The target is the antibiotic biosynthesis monooxygenase from Phnomibacter, in a sequence that may be only one domain of it: MQPLTRVVKLTLMPEHIEAFRQIFQEHKQHIAAFEGCLELNAYQDNQEPHVFFTISRWSHTQALDNYRYSEFFKLLWSRVKPMFAAKAVAHSMTVV

The binder is a nanobody, numbered here straight along its chain, and it starts as: EVQLVESGGGLVQAGGSLRLSCVASGIDISKSATAWYRQPPGNERDWVATIAGSSIGYADSVKGRFTVSRDNAKNTLYLQMNSLEPEDTATYYCWDLLYIIWGQGTLVTVSS

Predicted starting complex, target first:
């Protein structure tokens, strides 16, 4: 099985920046506790503080899919999606 | 108004058990993600367990000893704590994802 990296760019409405930080901090440990999650962090763009990137590493594709299709993810996404100023952009990538 | 109220904390001997309750009002916990956190004295608040639909997650430090559950008819989240250790001493908080709210906390003290 091949490990993969998942990058998600999130563009937030400025009034939601602090709420997003709190939500991520409060859920980081639960996301990281999914079987096969090897690493998870969020990063704020230094020049555009309303832009965030989440970067996670997963042991294999099914592990990421188990998280993405979970009831937990559906609820999390429903809470954060209204905060976005632009459509989220995601890539699943393999080390070269 | 959304409110979470914890109860069931107290003093317990190491090796003992305790069950915490978190009663929710103004929110249907069957349609939310609800979690337990704890704050040991003088330390940061740590995640303990989350329940969201059929998804349940536990921190490594409590796996096999703690069980989170809920009773949807009573709109109540539970944390069953078994094989308690002095390191489990903390104020335990209930938390909800959709409303981003905390309860007031309930103190658990585990004596050796």
């Amino acid at each position: 099985m091949q490990p993969l990296t998942r990058v998600v760019k999130l563009t937030l409405m400025p009034e939601h920046i602090e709420a997003f930080r709190q939500i991520f901090q409060e859920h980081k440990q639960h996301i990281a506790a999914f079987e096969g999650c090897l690493e998870l962090n969020a990063y704020q763009d230094n020049q555009e503080p309303h832009v965030f990137f989440t970067i996670s590493r997963w042991s294999h594709t099914q592990a990421l899919d188990n998280y993405r299709y979970s009831e937990f993810f559906k609820l999390l996404w429903s809470r954060v999606k209204p905060m976005f100023a632009a459509k989220a952009v995601a890539h699943s990538m393999t080390v070269v | 108004e959304v409110q979470l109220v914890e109860s069931g904390g107290g003093l317990v001997q190491a090796g003992g058990s305790l069950r915490l309750s978190c009663v929710a009002s103004g929110i249907d916990i069957s349609k939310s993600a609800t979690a337990w956190y704890r704050q040991p004295p003088g330390n940061e608040r740590d995640w303990v367990a989350t329940i969201a639909g059929s998804s349940i997650g536990y921190a490594d430090s409590v796996k096999g000893r703690f069980t989170v559950s809920r009773d949807n008819a009573k709109n109540t989240l539970y944390l069953q704590m078994n094989s308690l250790e002095p390191e489990d001493t903390a104020t335990y908080y209930c938390w909800d994802l959709l409303y981003i709210i905390w309860g007031q906390g309930t103190l658990v003290t585990v004596s050796s």

The site on the target is formed mainly by two helical stretches. One offers Ile23, Glu26, His27, Gln29, His30 and Ala33; the other offers Phe72, Leu75, Leu76 and Arg79. It is a mixed surface, with greasy and aromatic patches bordered by charged and polar groups. In the starting design, the binder's framework residues Tyr37, Trp47 and Trp102 cover the Glu26 to Ala33 side. Thr50 and Ala52, in the second binding loop (CDR2), meet His30 and Phe72. In the third loop (CDR3), Trp95, Leu97, Leu98 and Ile100 reach His27, the leucines, Ile23 and Arg79. The structures and binding effects described here are all computed, and however plausible they look, none has been measured.

The first mutant carries Gly57Tyr, a change in CDR2. Predicted binding affinity following Gly57Tyr turns out much higher. Glycine has no side chain and makes only marginal contact with the target's His30. Tyrosine rests against His30, Phe34 and Phe72, probably because an aromatic ring suits this largely aromatic patch. Nearby, the binder's Ser54 and Ser55 gain hydrogen bonds to the target's Glu71, and Ala33 meets Leu75, while Thr50 loses its contact with Phe72. This mutant becomes the current lead.

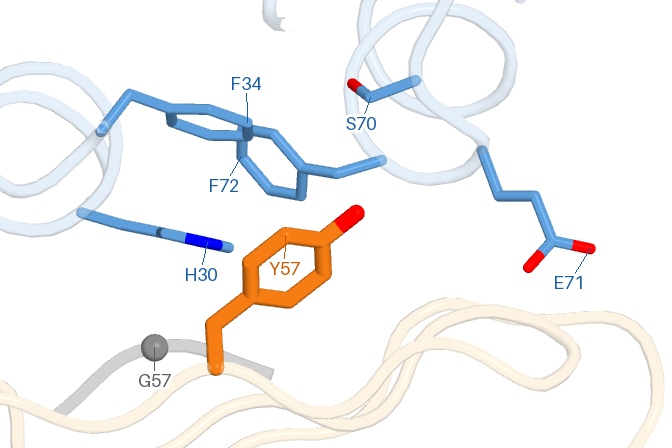
Gly57Tyr in close-up, with the old side chain in gray, the new one in orange and target residues including His30, Phe34 and Phe72 in blue. Here and below, any dashes link polar atoms that lie close in one sampled model; the description keeps to bonds found in a majority of the models.

The next mutant tests Tyr57Lys at the same position. Tyr57Lys against the target: strongly unfavorable, by prediction. The tyrosine's contacts with His30, Phe34 and Phe72 have no dependable replacement, since the model cannot place the lysine mutant reliably. A plausible reason is that lysine brings a charge and no ring to an aromatic patch. The current lead keeps Tyr57.

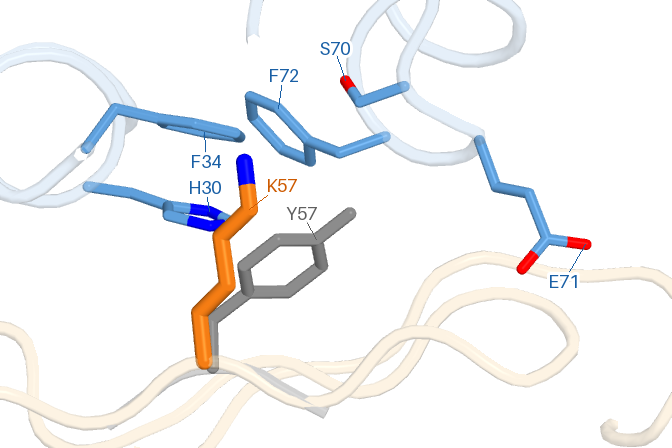
Tyr57Lys laid onto the earlier design's pose, near target residues His30, Phe34 and Phe72.

Lys31Thr moves to the first binding loop, CDR1. Checked in silico, Lys31Thr looks like a wash. Lysine only grazes the target's Leu75, and threonine does the same. With so little contact on either side of the change, the chemistry at this position probably matters little to the interface. The current lead stays as it is.

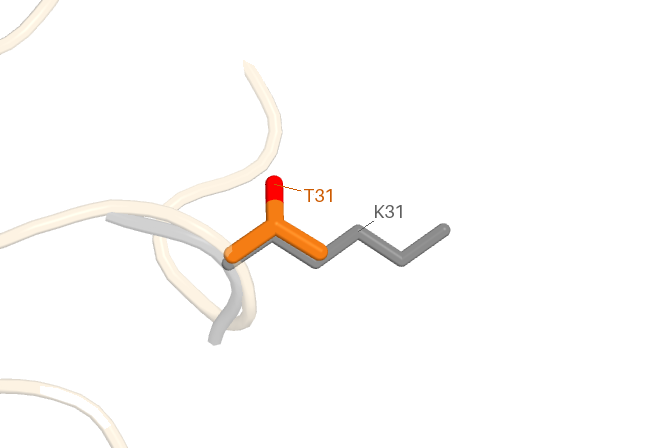
Lys31Thr in CDR1, where no target residue lies close enough to be drawn.

Ile100Arg places a charged side chain in CDR3. Predicted binding of the target by this binder after Ile100Arg deteriorates. Isoleucine lies against the target's Ile23 and Arg79. Arginine keeps both contacts and adds a salt bridge to Glu26, yet it also brings its positive charge close to that of Arg79. That repulsion may outweigh the new salt bridge. The binder's Ala33 also loses touch with Leu75. Ile100 remains in the current lead.

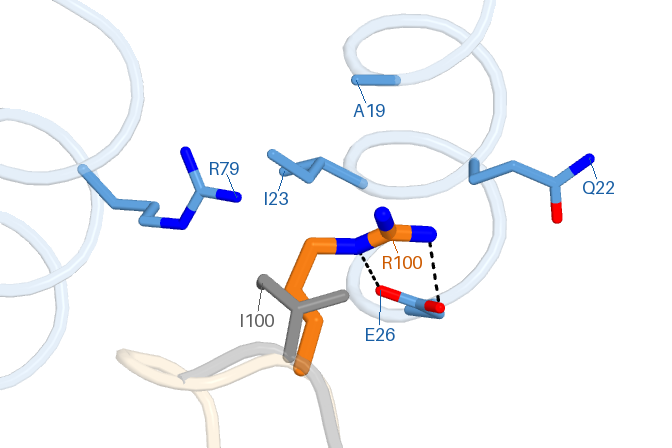
Ile100Arg beside target residues Ile23, Glu26 and Arg79.

Ser54Asn returns to CDR2. When Ser54Asn is modeled, the complex with the target is essentially unaffected. Serine bonds to Glu71 through both its backbone and its side chain. Asparagine keeps only the backbone hydrogen bond, while the neighboring Ser55 comes to rest against Glu71. The surviving backbone bond may be enough to hold this edge in place. The change is not carried forward.

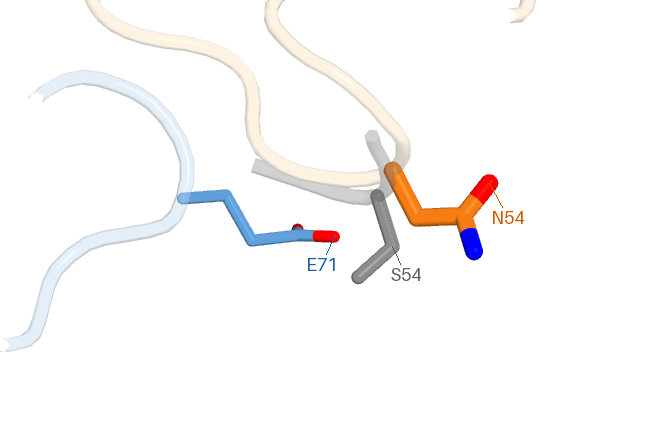
Ser54Asn beside the target's Glu71.

Ala52Lys, also in CDR2, replaces a very small side chain with a long, charged one. Predicted binding affinity following Ala52Lys turns out much lower. Alanine sits directly against the target's Phe72; with lysine, the model finds no trustworthy arrangement. The likely trouble is bulk, charge or both, and this mutant alone cannot separate them. Ala52 stays in the current lead.

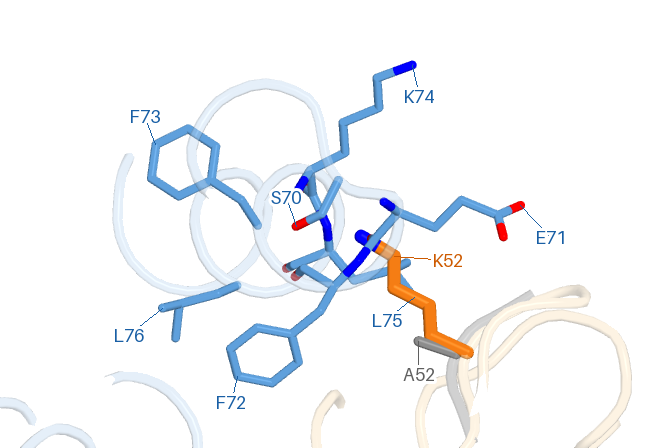
Ala52Lys laid onto the earlier design's pose, near target residues Glu71, Phe72 and Leu75.

Another mutant combines Tyr57Asn, Leu97Phe, Leu98Ile and Ile100Leu. The set against the target: strongly unfavorable, by prediction. In the current lead, Tyr57 covers His30, Phe34 and Phe72; Leu97 meets His27, Leu75 and Leu76; Leu98 touches Leu75 and holds Arg79 through its backbone; and Ile100 lies on Ile23 and Arg79. None of these contacts can be traced with confidence in the mutant. Asparagine does remove the aromatic ring at position 57, but with four changes made together the loss cannot be assigned to any one of them. The current lead is kept.

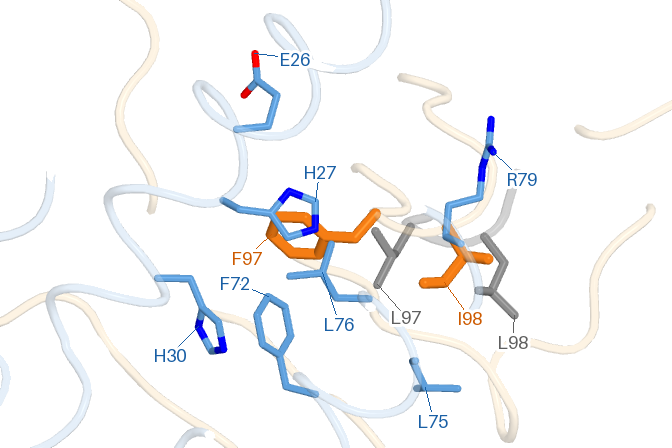
Leu97Phe and Leu98Ile in CDR3, near target residues His27, Leu75, Leu76 and Arg79.

Ile100Met is a single change in CDR3. Checked in silico, Ile100Met looks like a large binder upgrade. Isoleucine's contacts with the target's Ile23 and Arg79 are kept, and methionine also reaches Ala19 and Gln22. Its longer, uncharged side chain probably covers more of the helix without the charge conflict that arginine brings. Elsewhere, the binder's Trp95 gains a hydrogen bond to His27, and Ser55 settles against Glu71. This mutant is now the current lead.

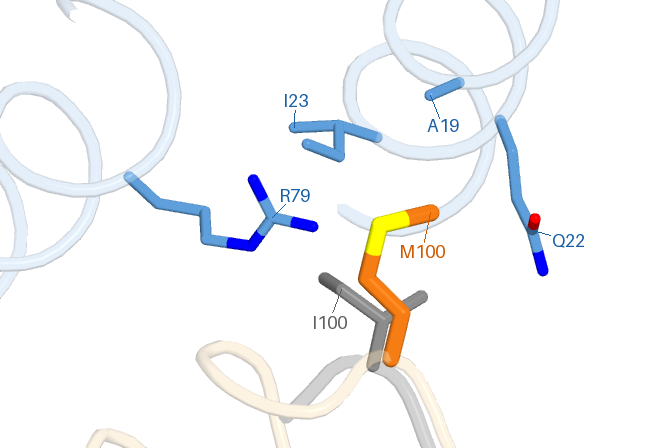
Ile100Met beside target residues Ala19, Gln22, Ile23 and Arg79.

Tyr57Lys is now tried again, this time alongside Met100. Predicted binding of the target by this binder after Tyr57Lys deteriorates sharply. Once more the contacts with His30, Phe34 and Phe72 give way to a complex the model cannot settle. The better CDR3 contact evidently does not rescue the change, in keeping with a patch that suits an aromatic ring better than a charged chain. Tyr57 stays.

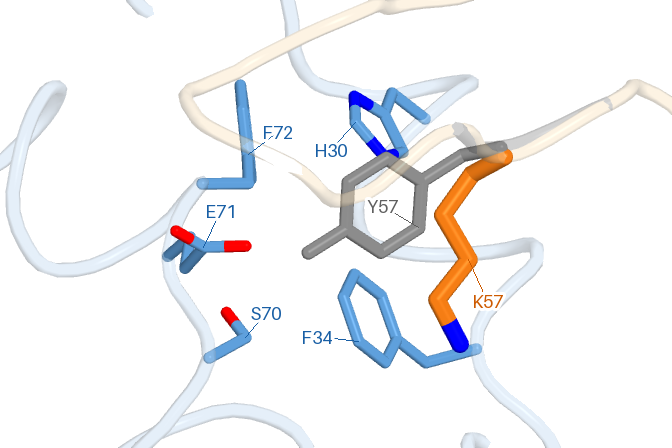
Tyr57Lys with Met100 present, laid onto the earlier design's pose near His30, Phe34 and Phe72 of the target.

Ser54Asn is also repeated in the Met100 background. When Ser54Asn is modeled, the complex with the target again comes out much the same. The side-chain hydrogen bond to Glu71 disappears and the backbone one remains, this time with no new contact nearby to make up for it. This suggests that the serine side chain contributes little here. The current lead keeps Ser54.

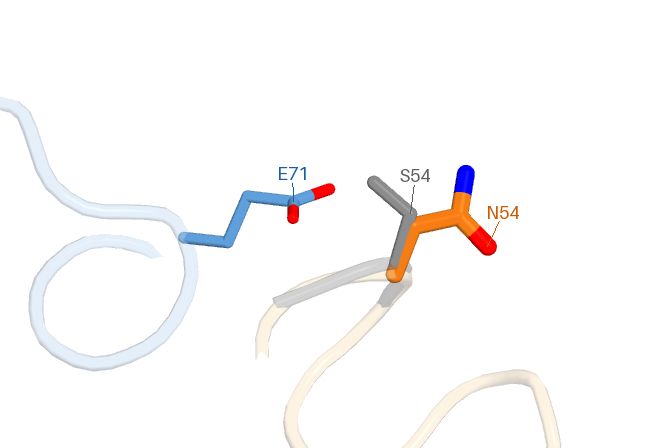
Ser54Asn with Met100 present, beside the target's Glu71.

Thr50Ser trims one methyl group in CDR2. Predicted binding affinity following Thr50Ser turns out roughly unchanged. Threonine both hydrogen-bonds to His30 and rests against it. Serine loses the close packing but keeps the hydrogen bond, so the hydroxyl group that both residues share may be the feature that counts. Thr50 is retained.

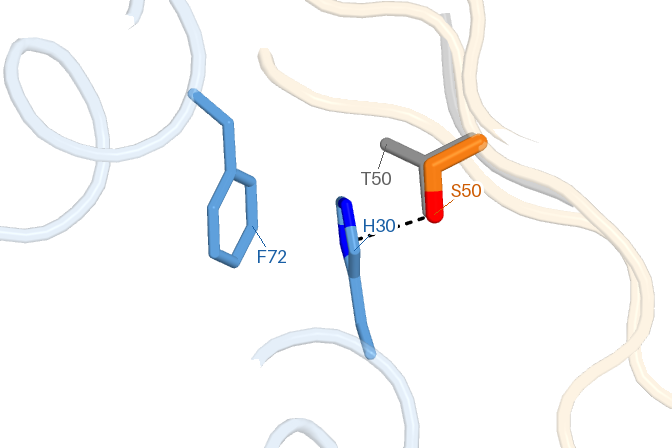
Thr50Ser near target residues His30 and Phe72.

Ala52Ile revisits the small residue facing Phe72, now with a bulky side chain that carries no charge. Ala52Ile against the target: strongly unfavorable, by prediction. Alanine's contact with Phe72 is lost along with any reliable placement of the complex. Since isoleucine is greasy and still fares as badly as lysine, size is the likelier common problem. The current lead keeps Ala52.

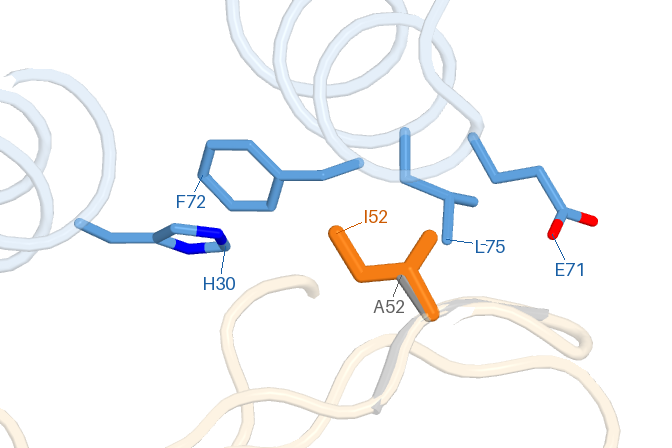
Ala52Ile laid onto the earlier design's pose, near target residues His30, Phe72 and Leu75.

The next mutant joins Ser55Glu and Tyr57Trp in CDR2 with Leu98Glu and Tyr99Ala in CDR3. Checked in silico, the combination looks like a binder upgrade, plain rather than dramatic. Trp57 covers the same His30, Phe34 and Phe72 as tyrosine did, which fits the aromatic preference there. Ser55 had bonded to Glu71 through backbone and side chain; Glu55 instead uses its side chain to bond to the backbone of Glu71, though the two acids lie close together. Glu98 gives up leucine's packing against Arg79 but keeps the backbone hydrogen bond to it. Position 99 has no lasting contact before or after. Around these changes, the binder's Ala33 shifts from Leu75 to Phe72, and Leu97 gains a backbone hydrogen bond to Arg79. The gain belongs to the set, as no single change is isolated. This mutant becomes the current lead.

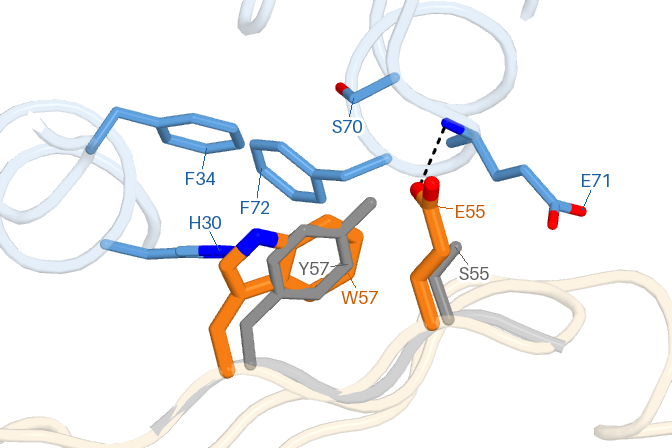
Tyr57Trp and Ser55Glu in CDR2, near target residues His30, Phe34, Glu71 and Phe72.

Glu55Met then tests one member of that set. Predicted binding of the target by this binder after Glu55Met deteriorates. Methionine lies against Glu71 and Leu75 and removes the clash of like charges, but it cannot replace the glutamate's hydrogen bond to the backbone of Glu71. Losing that bond may explain the drop, with the caution that the whole binder also sits differently in this model. Glu55 remains.

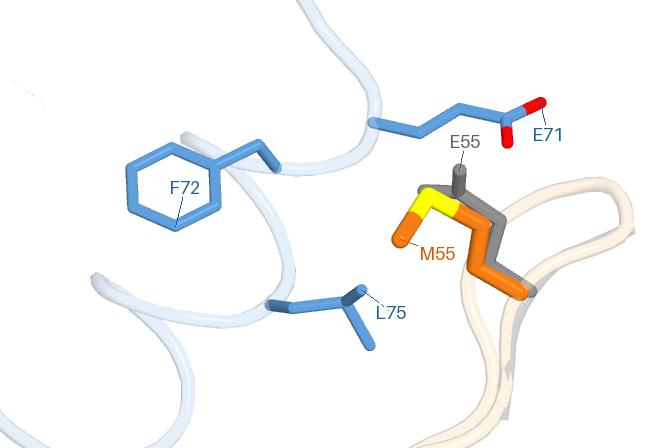
Glu55Met near target residues Glu71, Phe72 and Leu75, with the old binder laid onto the new pose.

A further mutant combines Gly53Leu, Ser54Arg, Trp57Lys and Met100Pro. When the four are modeled together, the complex with the target is severely destabilized. In the current lead, Gly53 lies only at the fringe of Glu71 and Leu75, Ser54 bonds to Glu71, Trp57 covers the aromatic patch, and Met100 spans Ala19, Gln22, Ile23 and Arg79. The model gives no dependable contacts for the replacements. Lysine at position 57 again takes away the aromatic ring, which may contribute, but the individual shares remain unknown. The current lead is unchanged.

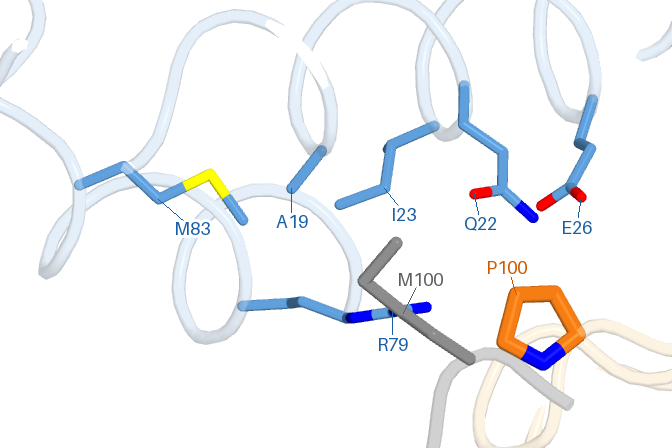
Met100Pro in CDR3, near target residues Ala19, Gln22, Ile23 and Arg79.

Lys31Asp, Ser54Asp, Glu98Leu and Met100Ile make up another combined mutant. Predicted binding affinity following these four changes turns out much lower. Asp54 loses both of serine's hydrogen bonds to Glu71, and Ile100 no longer reaches Ala19 and Gln22. Leu98 keeps the backbone bond to Arg79 and regains packing against it, while position 31 stays at the margin of Leu75. Leu97 loses its own backbone bond to Arg79, and Ala33 moves from Phe72 back to Leu75. Repulsion between Asp54 and Glu71 is a reasonable suspect, though the combination does not prove it. The current lead stands.

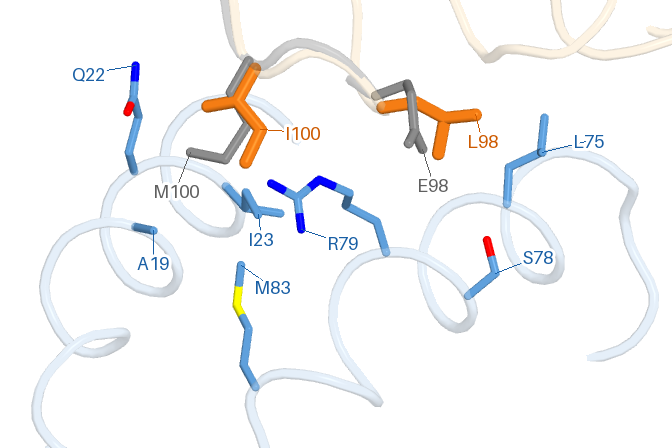
Met100Ile and Glu98Leu in CDR3, near target residues Ala19, Gln22, Ile23, Leu75 and Arg79.

The best design overall is therefore the mutant that brought in Glu55, Trp57, Glu98 and Ala99 on top of Met100. Its binding is predicted to be far stronger than that of the starting design, and its sequence is: EVQLVESGGGLVQAGGSLRLSCVASGIDISKSATAWYRQPPGNERDWVATIAGSEIWYADSVKGRFTVSRDNAKNTLYLQMNSLEPEDTATYYCWDLEAMIWGQGTLVTVSS

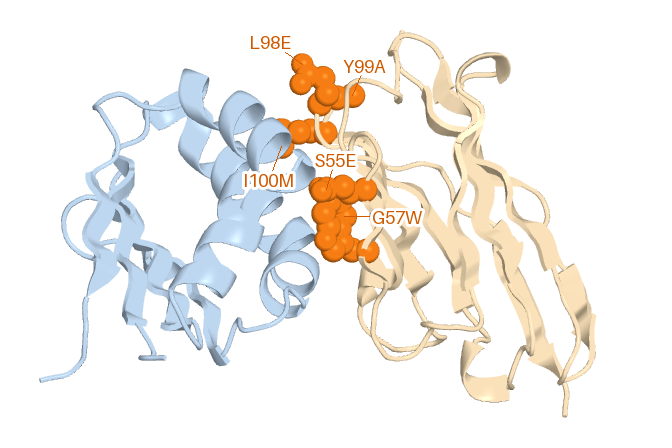
The whole complex, with the target in pale blue, the binder in pale orange and the side chains that differ from the start as orange spheres.

For this target, the predictions favor a binder that presents an aromatic side chain at position 57, against His30, Phe34 and Phe72. Tyrosine brings a large gain over glycine, and tryptophan is compatible with a further gain, though the two are never compared alone. Lysine is to be avoided there, and asparagine appears only in a failed combination. Position 100 wants a long, flexible, uncharged side chain: methionine is favored over isoleucine, and arginine is disfavored beside the target's Arg79. Position 52 should stay small, since both lysine and isoleucine are predicted to be very damaging next to Phe72.

Along Glu71, position 54 tolerates serine or asparagine, while aspartate and arginine occur only in failing sets. Glutamate at position 55 is favored over methionine, but its advantage over serine is not isolated. At position 50, a hydroxyl group facing His30 seems sufficient. Position 98 holds Arg79 through its backbone, so its best side chain remains open, and position 31 offers little to gain. The binder's Tyr37, Trp47, Trp95 and Trp102 hold the Glu26 to Ala33 side throughout; they are never varied, so keeping them is the cautious choice.